# Mutating a nanobody against a DUF5615 domain-containing protein

The surface covered by this nanobody consists of a helical stretch rich in alanine and neighbouring loops, with charged side chains around its edge. It belongs to the target, a DUF5615 domain-containing protein from Chloroflexota. All structures and binding effects described here are computed, and none is measured in a laboratory.

Target sequence: MKFLADENFNNRIIRGLLRRMDSLDLVRVQDLAIAAAADPTVLAWAAAEERVLLTHDKRTMPYYALSRIDKGELLTGVIVVDPELAIGGVIDDLLIIATCSTADDWVGRIEYLPL

Starting nanobody: QVQLVESGGGVVQAGGSLRLSCAASGSDFMFLTMAWYRQAPGNVRRLVAAISRSGGYTNYEDSVRGRFTISRDNAENTVSLQMNSLKPEDTAIYYCNVESISLETGELEISWGQGTQVTVSS

A model of the two together, with the target as the first chain:
Amino acid sequence: MKFLADENFNNRIIRGLLRRMDSLDLVRVQDLAIAAAADPTVLAWAAAEERVLLTHDKRTMPYYALSRIDKGELLTGVIVVDPELAIGGVIDDLLIIATCSTADDWVGRIEYLPL
Amino acid sequence: QVQLVESGGGVVQAGGSLRLSCAASGSDFMFLTMAWYRQAPGNVRRLVAAISRSGGYTNYEDSVRGRFTISRDNAENTVSLQMNSLKPEDTAIYYCNVESISLETGELEISWGQGTQVTVSS
């Protein structure tokens, strides 16, 4: 499983994930050529790079992800994390996803935590 | 601007094969996902197959899985669709689709080919 963390995704979640599983393939939008890019560009990049997108955006990111699905465009998955959730529970759920699912399981899916 | 050149369409008997090709060009662009769509008469344009930038991830419409193979050549920025065991219901206009990022603006550009007719006769 490969992840893309949306810009402003909580770094405490990222650090907690990598502490528990340092082999996890996760990159952040701000560390890539698409830093500060609009949501459609982030989604197109995620699809092209075979990554599931992690985001706190409950409104616009799901809208653009659904638009890609409706147009038949490739969506490699989006996980929406409410920023008010307890970080420990979010890390537990994301580790379950990383270890118990495959990239194919996430094609065309938009999911909300908690599981 | 991104330019797409499609080729390989035509008329073929049921059970036959065709190979579609689409070459993408444009300075100052990074090419992302490449795909083929098709539109049969009276229907909407639908995804047939898509391929990730590395080629490590492919997605197929259920009706073509096992019969069609999408591939890409990143040295030539070309996406191809090998279509085997063709059926009359595969008759459609096939469109190349390329997602790209402008290196000048950072903006997403979605580009479509002109379309190529594939006709499968019984």

Residues are numbered sequentially along each chain, not by an antibody scheme. Each mutant is made from the best design so far and compared with it.

## L32F

L32F is predicted to weaken binding greatly. The binder's L32, in CDR1, rests against target A44, W45 and A48, whereas the mutant has no reliable binding orientation. A rigid aromatic ring probably fits this shallow patch less well than leucine.

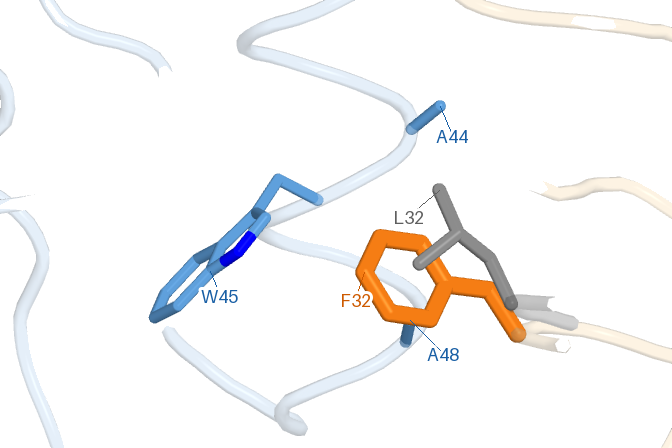
L32F near target A44, W45 and A48, with the old side chain gray, the new one orange and target residues blue. Throughout, dashed lines are the polar contacts of just the one model drawn; only those that persist from model to model count as bonds in the text.

## S52M

With S52M, predicted affinity decreases sharply. In CDR2, S52 lies against target E50 and hydrogen-bonds to it. Methionine lacks the hydroxyl and needs more room, which may explain why no convincing complex emerges.

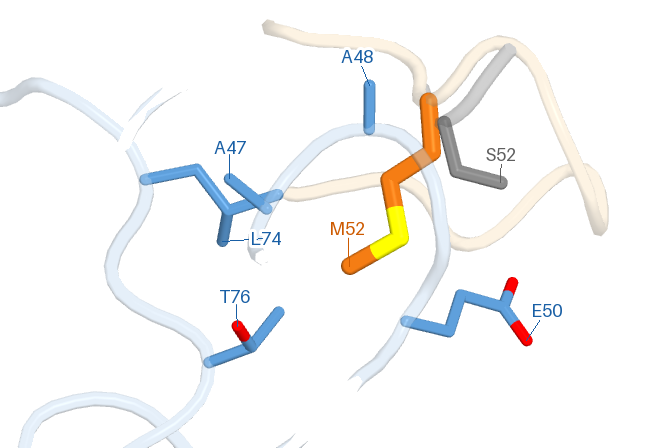
S52M with target A47, A48, E50, L74 and T76.

## I101H

I101H is expected to reduce affinity substantially. The CDR3 isoleucine touches target T41, while the histidine mutant cannot be placed with confidence. A polar ring is probably a poor substitute for this hydrocarbon contact.

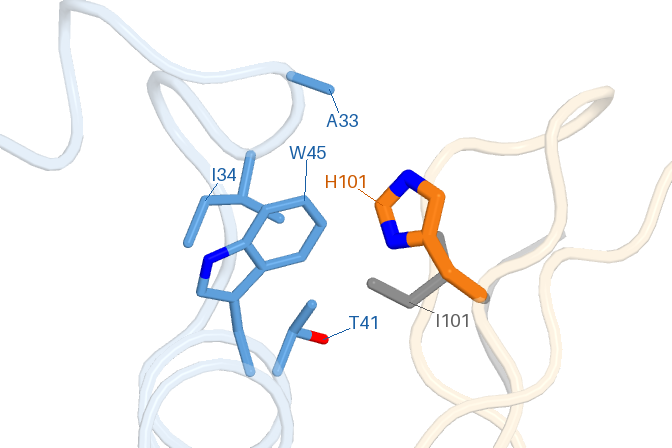
I101H, laid onto the earlier design's pose, near target I34, T41 and W45.

## S52Q

The modelled interaction gets much weaker with S52Q. Glutamine could in principle replace serine's hydrogen bond to target E50, yet the binding geometry becomes uncertain. Taken with methionine, this suggests that there is too little space for a long side chain.

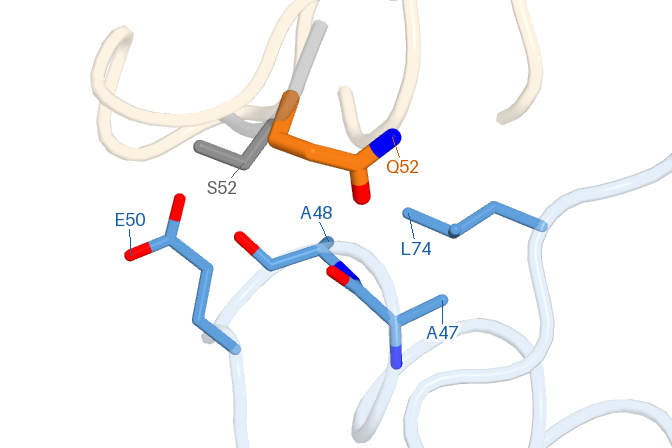
S52Q beside target A47, A48, E50 and L74.

## L108S

Predicted affinity decreases steeply with L108S. In CDR3, L108 covers target P40, T41 and A44. Serine is probably too short and polar to bury that surface, and the mutant finds no dependable placement.

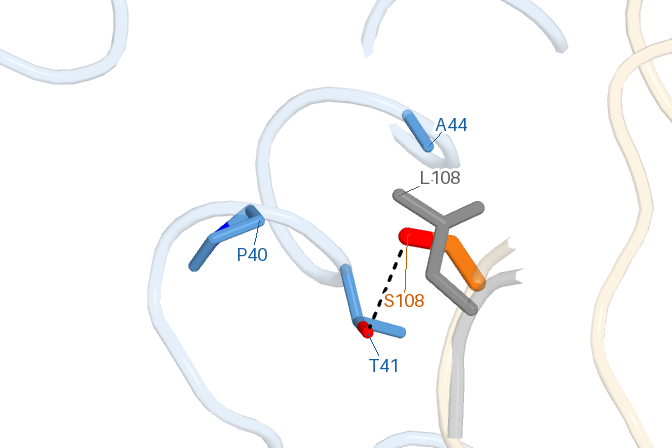
L108S with target P40, T41 and A44.

## R53H

R53H is predicted to weaken binding. R53, in CDR2, lies against target A48, and their backbones share a hydrogen bond. The mutant binds differently in the model, with H53 touching target L18 and hydrogen-bonding to D22. Those contacts belong to another orientation and do not explain why the original one is lost.

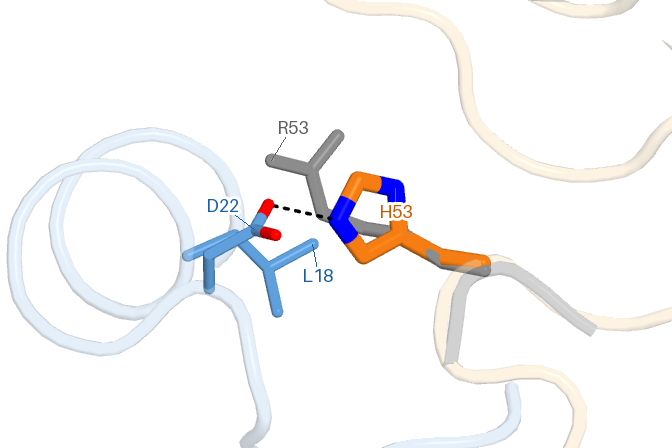
R53H near target L18 and D22, with the old binder laid onto the new pose.

## E99I

E99I is expected to reduce affinity greatly. E99, in CDR3, forms a salt bridge with target R68 but also sits near the like-charged E73. Isoleucine removes that repulsion while offering neither residue a polar partner, a likely reason that the mutant lacks a well-defined complex.

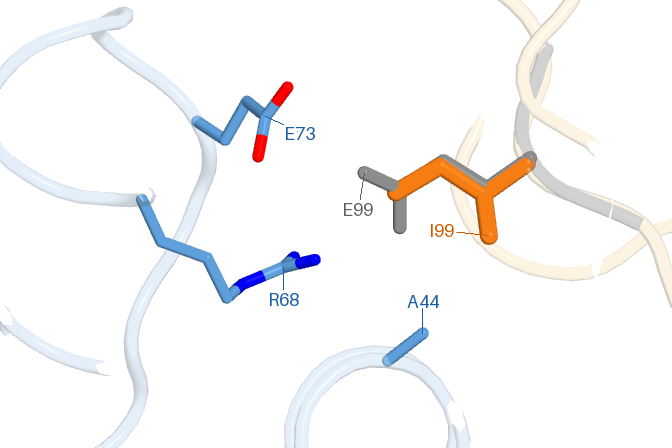
E99I, laid onto the earlier design's pose, with target A44, R68 and E73.

## I101T

With I101T, the modelled interaction gets far weaker. Threonine keeps isoleucine's branching but is smaller and more polar, and no trustworthy arrangement remains. As with histidine, the inference is that the surface at target T41 prefers a nonpolar neighbour.

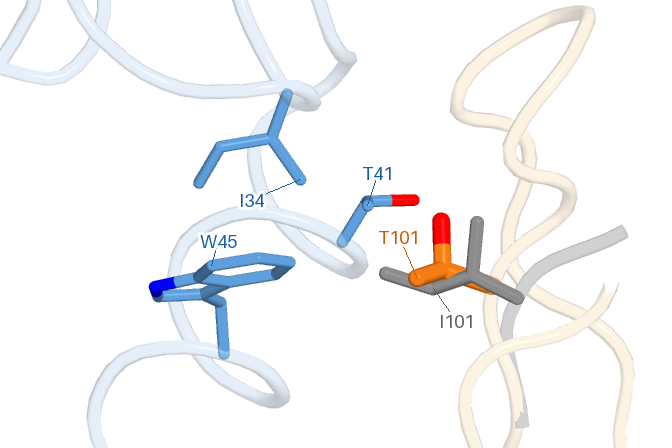
I101T near target I34, T41 and W45.

## E99Q+G106V

Predicted affinity increases with E99Q+G106V. Neutral Q99 trades the salt bridge and nearby repulsion for hydrogen bonds to both target R68 and E73, since an amide can accept and donate. Also in CDR3, G106 only grazes target T41, whereas V106 makes a hydrophobic contact with I34.

Elsewhere, the binder's L108 gains a backbone hydrogen bond to T41, its Y37 no longer rests against G72, and its Y57 loses a hydrogen bond to D104. Neither mutation is tested alone, so the credit cannot be divided. Both are carried forward.

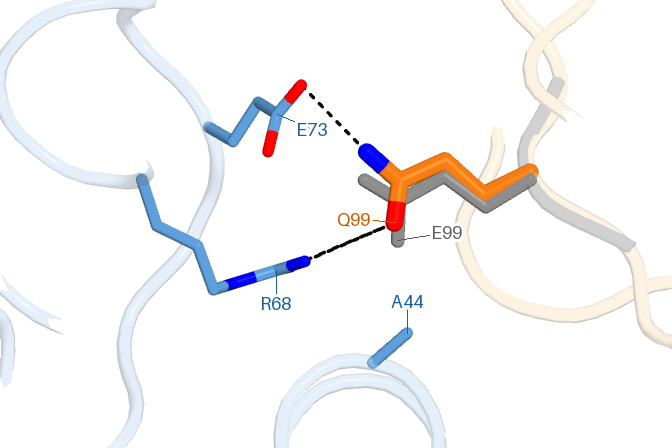
E99Q with target A44, R68 and E73.

## L108M

L108M is predicted to weaken binding severely. Leucine now combines its contacts at target P40 and A44 with the backbone hydrogen bond to T41, but the methionine mutant yields no reliable complex. Hydrophobicity alone appears insufficient, and leucine's branched shape may matter.

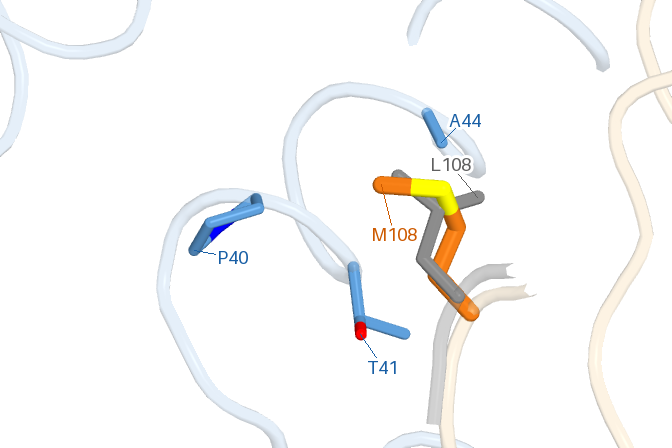
L108M beside target P40, T41 and A44.

## E104R

E104R is expected to enhance affinity. Neither side chain at this CDR3 position touches the target consistently, so contacts do not explain the gain. Longer-range attraction to the target's acidic residues is one possibility. The mutation is kept.

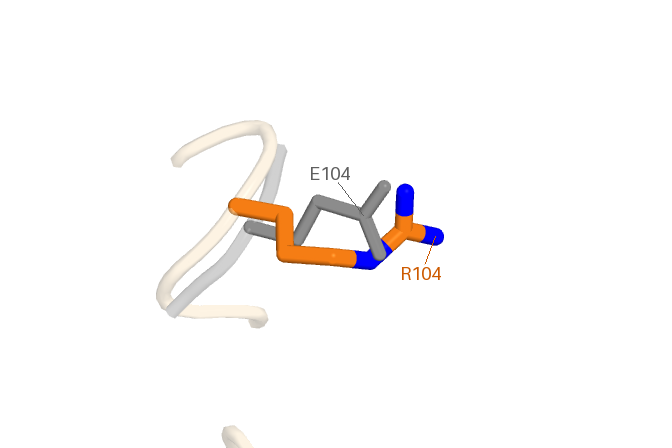
E104R, with no target residue close enough to be drawn.

## Y57L

The modelled interaction gets much stronger with Y57L. In CDR2, Y57 contacts target E50, L74 and V107. Leucine keeps E50 and V107, gives up L74, and reaches T76, A103 and D104. The compact side chain probably settles into this area better than the ring, whose hydrogen bond to D104 is already gone. This mutant becomes the best design so far.

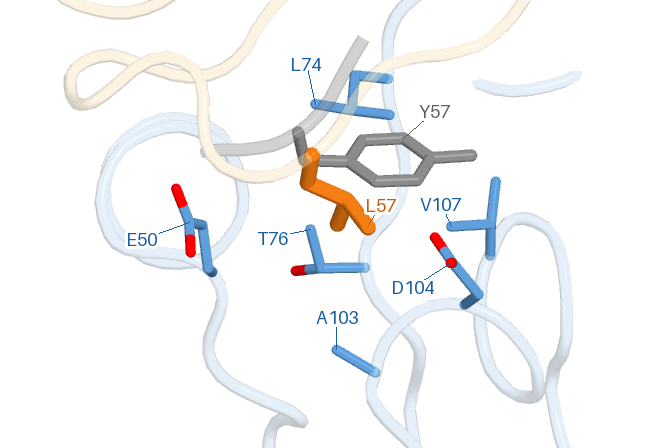
Y57L among target E50, L74, T76, A103, D104 and V107.

## S52G

With S52G, predicted affinity decreases. Glycine loses serine's hydrogen bond to target E50 and only brushes A47, A48, E50 and L74. The backbones of binder G55 and L57 gain hydrogen bonds to E50, but L108 loses its bond to T41. Glycine does less harm than the long side chains did, suggesting that both small size and the hydroxyl count.

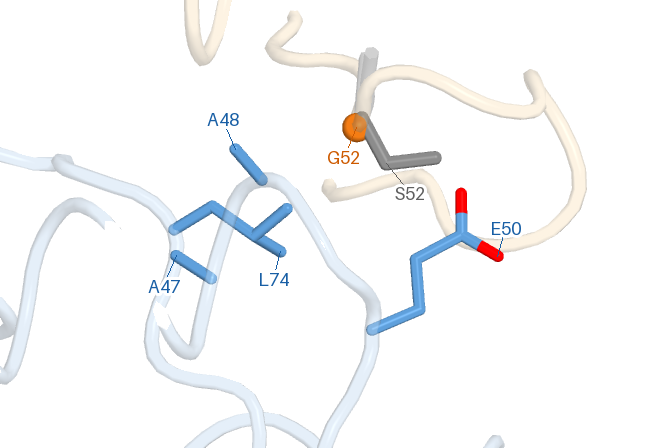
S52G with target A47, A48, E50 and L74.

## M30F+T33L

M30F+T33L is expected to reduce affinity. Both positions lie in CDR1. F30 touches target W45 just as methionine does, while L33 keeps threonine's contacts with A47 and A48 but loses L74. Binder S52 now meets A48, and L57 meets L74. This modest reshuffling does not clearly explain the loss, and neither mutation can be singled out.

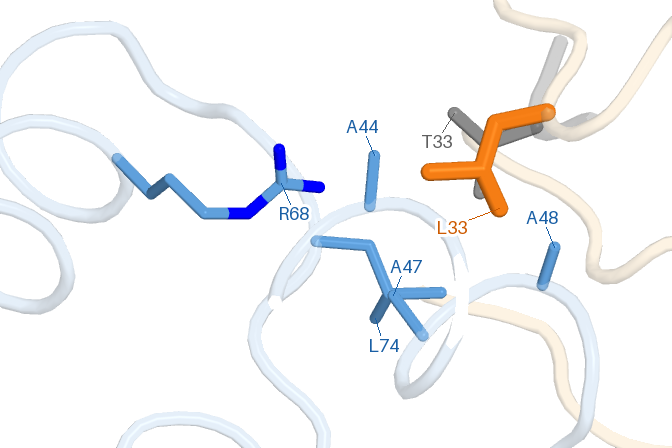
T33L near target A44, A47, A48, R68 and L74.

## L32F+L57R

Predicted affinity decreases greatly with L32F+L57R, and the binder's placement becomes uncertain. The pair disturbs the leucine contacts at target A44, W45 and A48 and around T76, A103 and V107. L32F alone is very damaging in the starting design and could account for the result, so arginine's own effect is unknown.

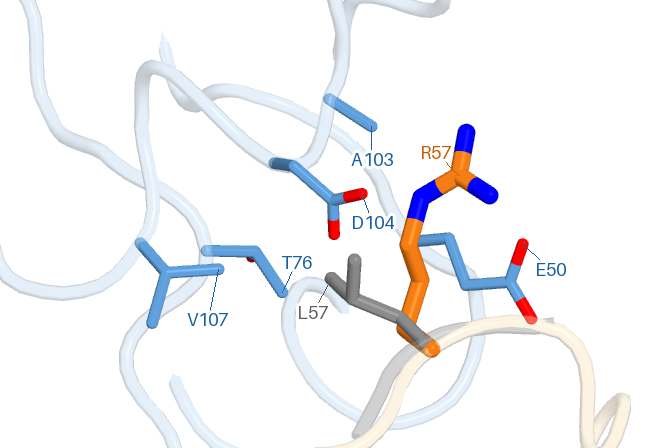
L57R, laid onto the earlier design's pose, with target E50, T76, A103, D104 and V107.

## R53Q+G55V

R53Q+G55V is predicted to weaken binding markedly. Besides its contacts with target A48, R53 now forms a salt bridge with E49, which glutamine cannot reproduce. G55 barely reaches target E50, but valine could restrict the CDR2 turn. Either change, or both, might explain the absence of a convincing complex.

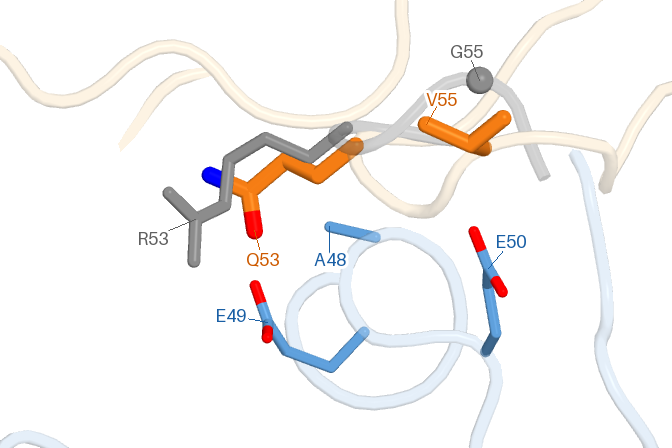
R53Q+G55V, laid onto the earlier design's pose, near target A48, E49 and E50.

## L57G+L108N

With L57G+L108N, the modelled interaction gets far weaker, leaving no dependable orientation. Glycine removes the side chain beside target T76, A103 and V107, while asparagine puts a polar group where leucine covers P40, T41 and A44. Both plausibly cost hydrophobic contact, but their effects are not separated.

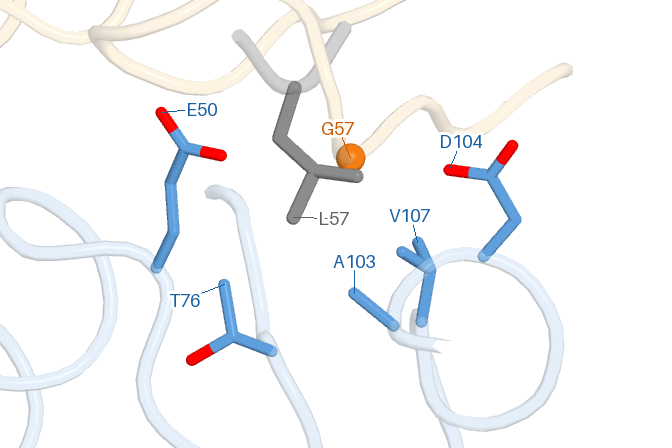
L57G with target E50, T76, A103, D104 and V107.

## The final design

The best design overall carries Y57L+E99Q+E104R+G106V. Its predicted affinity is far higher than that of the starting nanobody, and its interface is modelled with confidence.

Final nanobody: QVQLVESGGGVVQAGGSLRLSCAASGSDFMFLTMAWYRQAPGNVRRLVAAISRSGGLTNYEDSVRGRFTISRDNAENTVSLQMNSLKPEDTAIYYCNVQSISLRTVELEISWGQGTQVTVSS

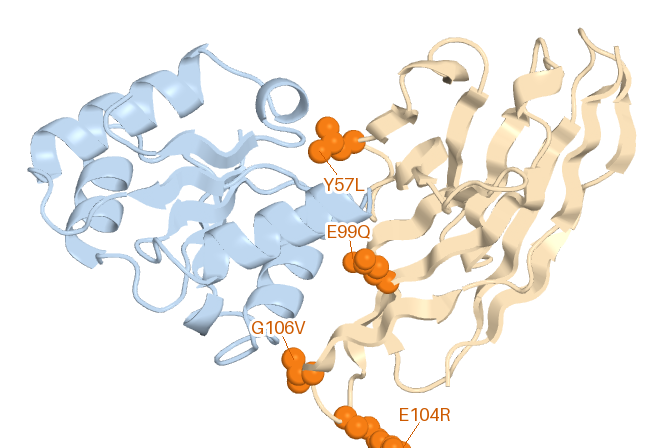
The whole final complex, with the target pale blue, the binder pale orange and side chains that differ from the start as orange spheres.

## What this target wants from a binder

The predictions favor aliphatic side chains over the target's helical face: binder L32 against A44, W45 and A48, I101 against T41 and W45, and L108 against P40, T41 and A44. Shape seems to matter, because even phenylalanine at 32 and methionine at 108 fare badly. At binder position 57, leucine is strongly preferred to tyrosine beside target T76, A103 and V107.

At the charged edge, the models favor a small hydrogen-bonding serine at 52 for target E50, and arginine at 53 beside A48 and E49. Binder position 99 appears to need a polar group between target R68 and E73. Glutamine there is favored together with valine at 106, which reaches target I34. Arginine at binder position 104 helps without a steady contact.

The changes to avoid, on these predictions, are long side chains or glycine at 52, histidine at 53, a purely hydrophobic residue at 99, and polar replacements at 101 or 108.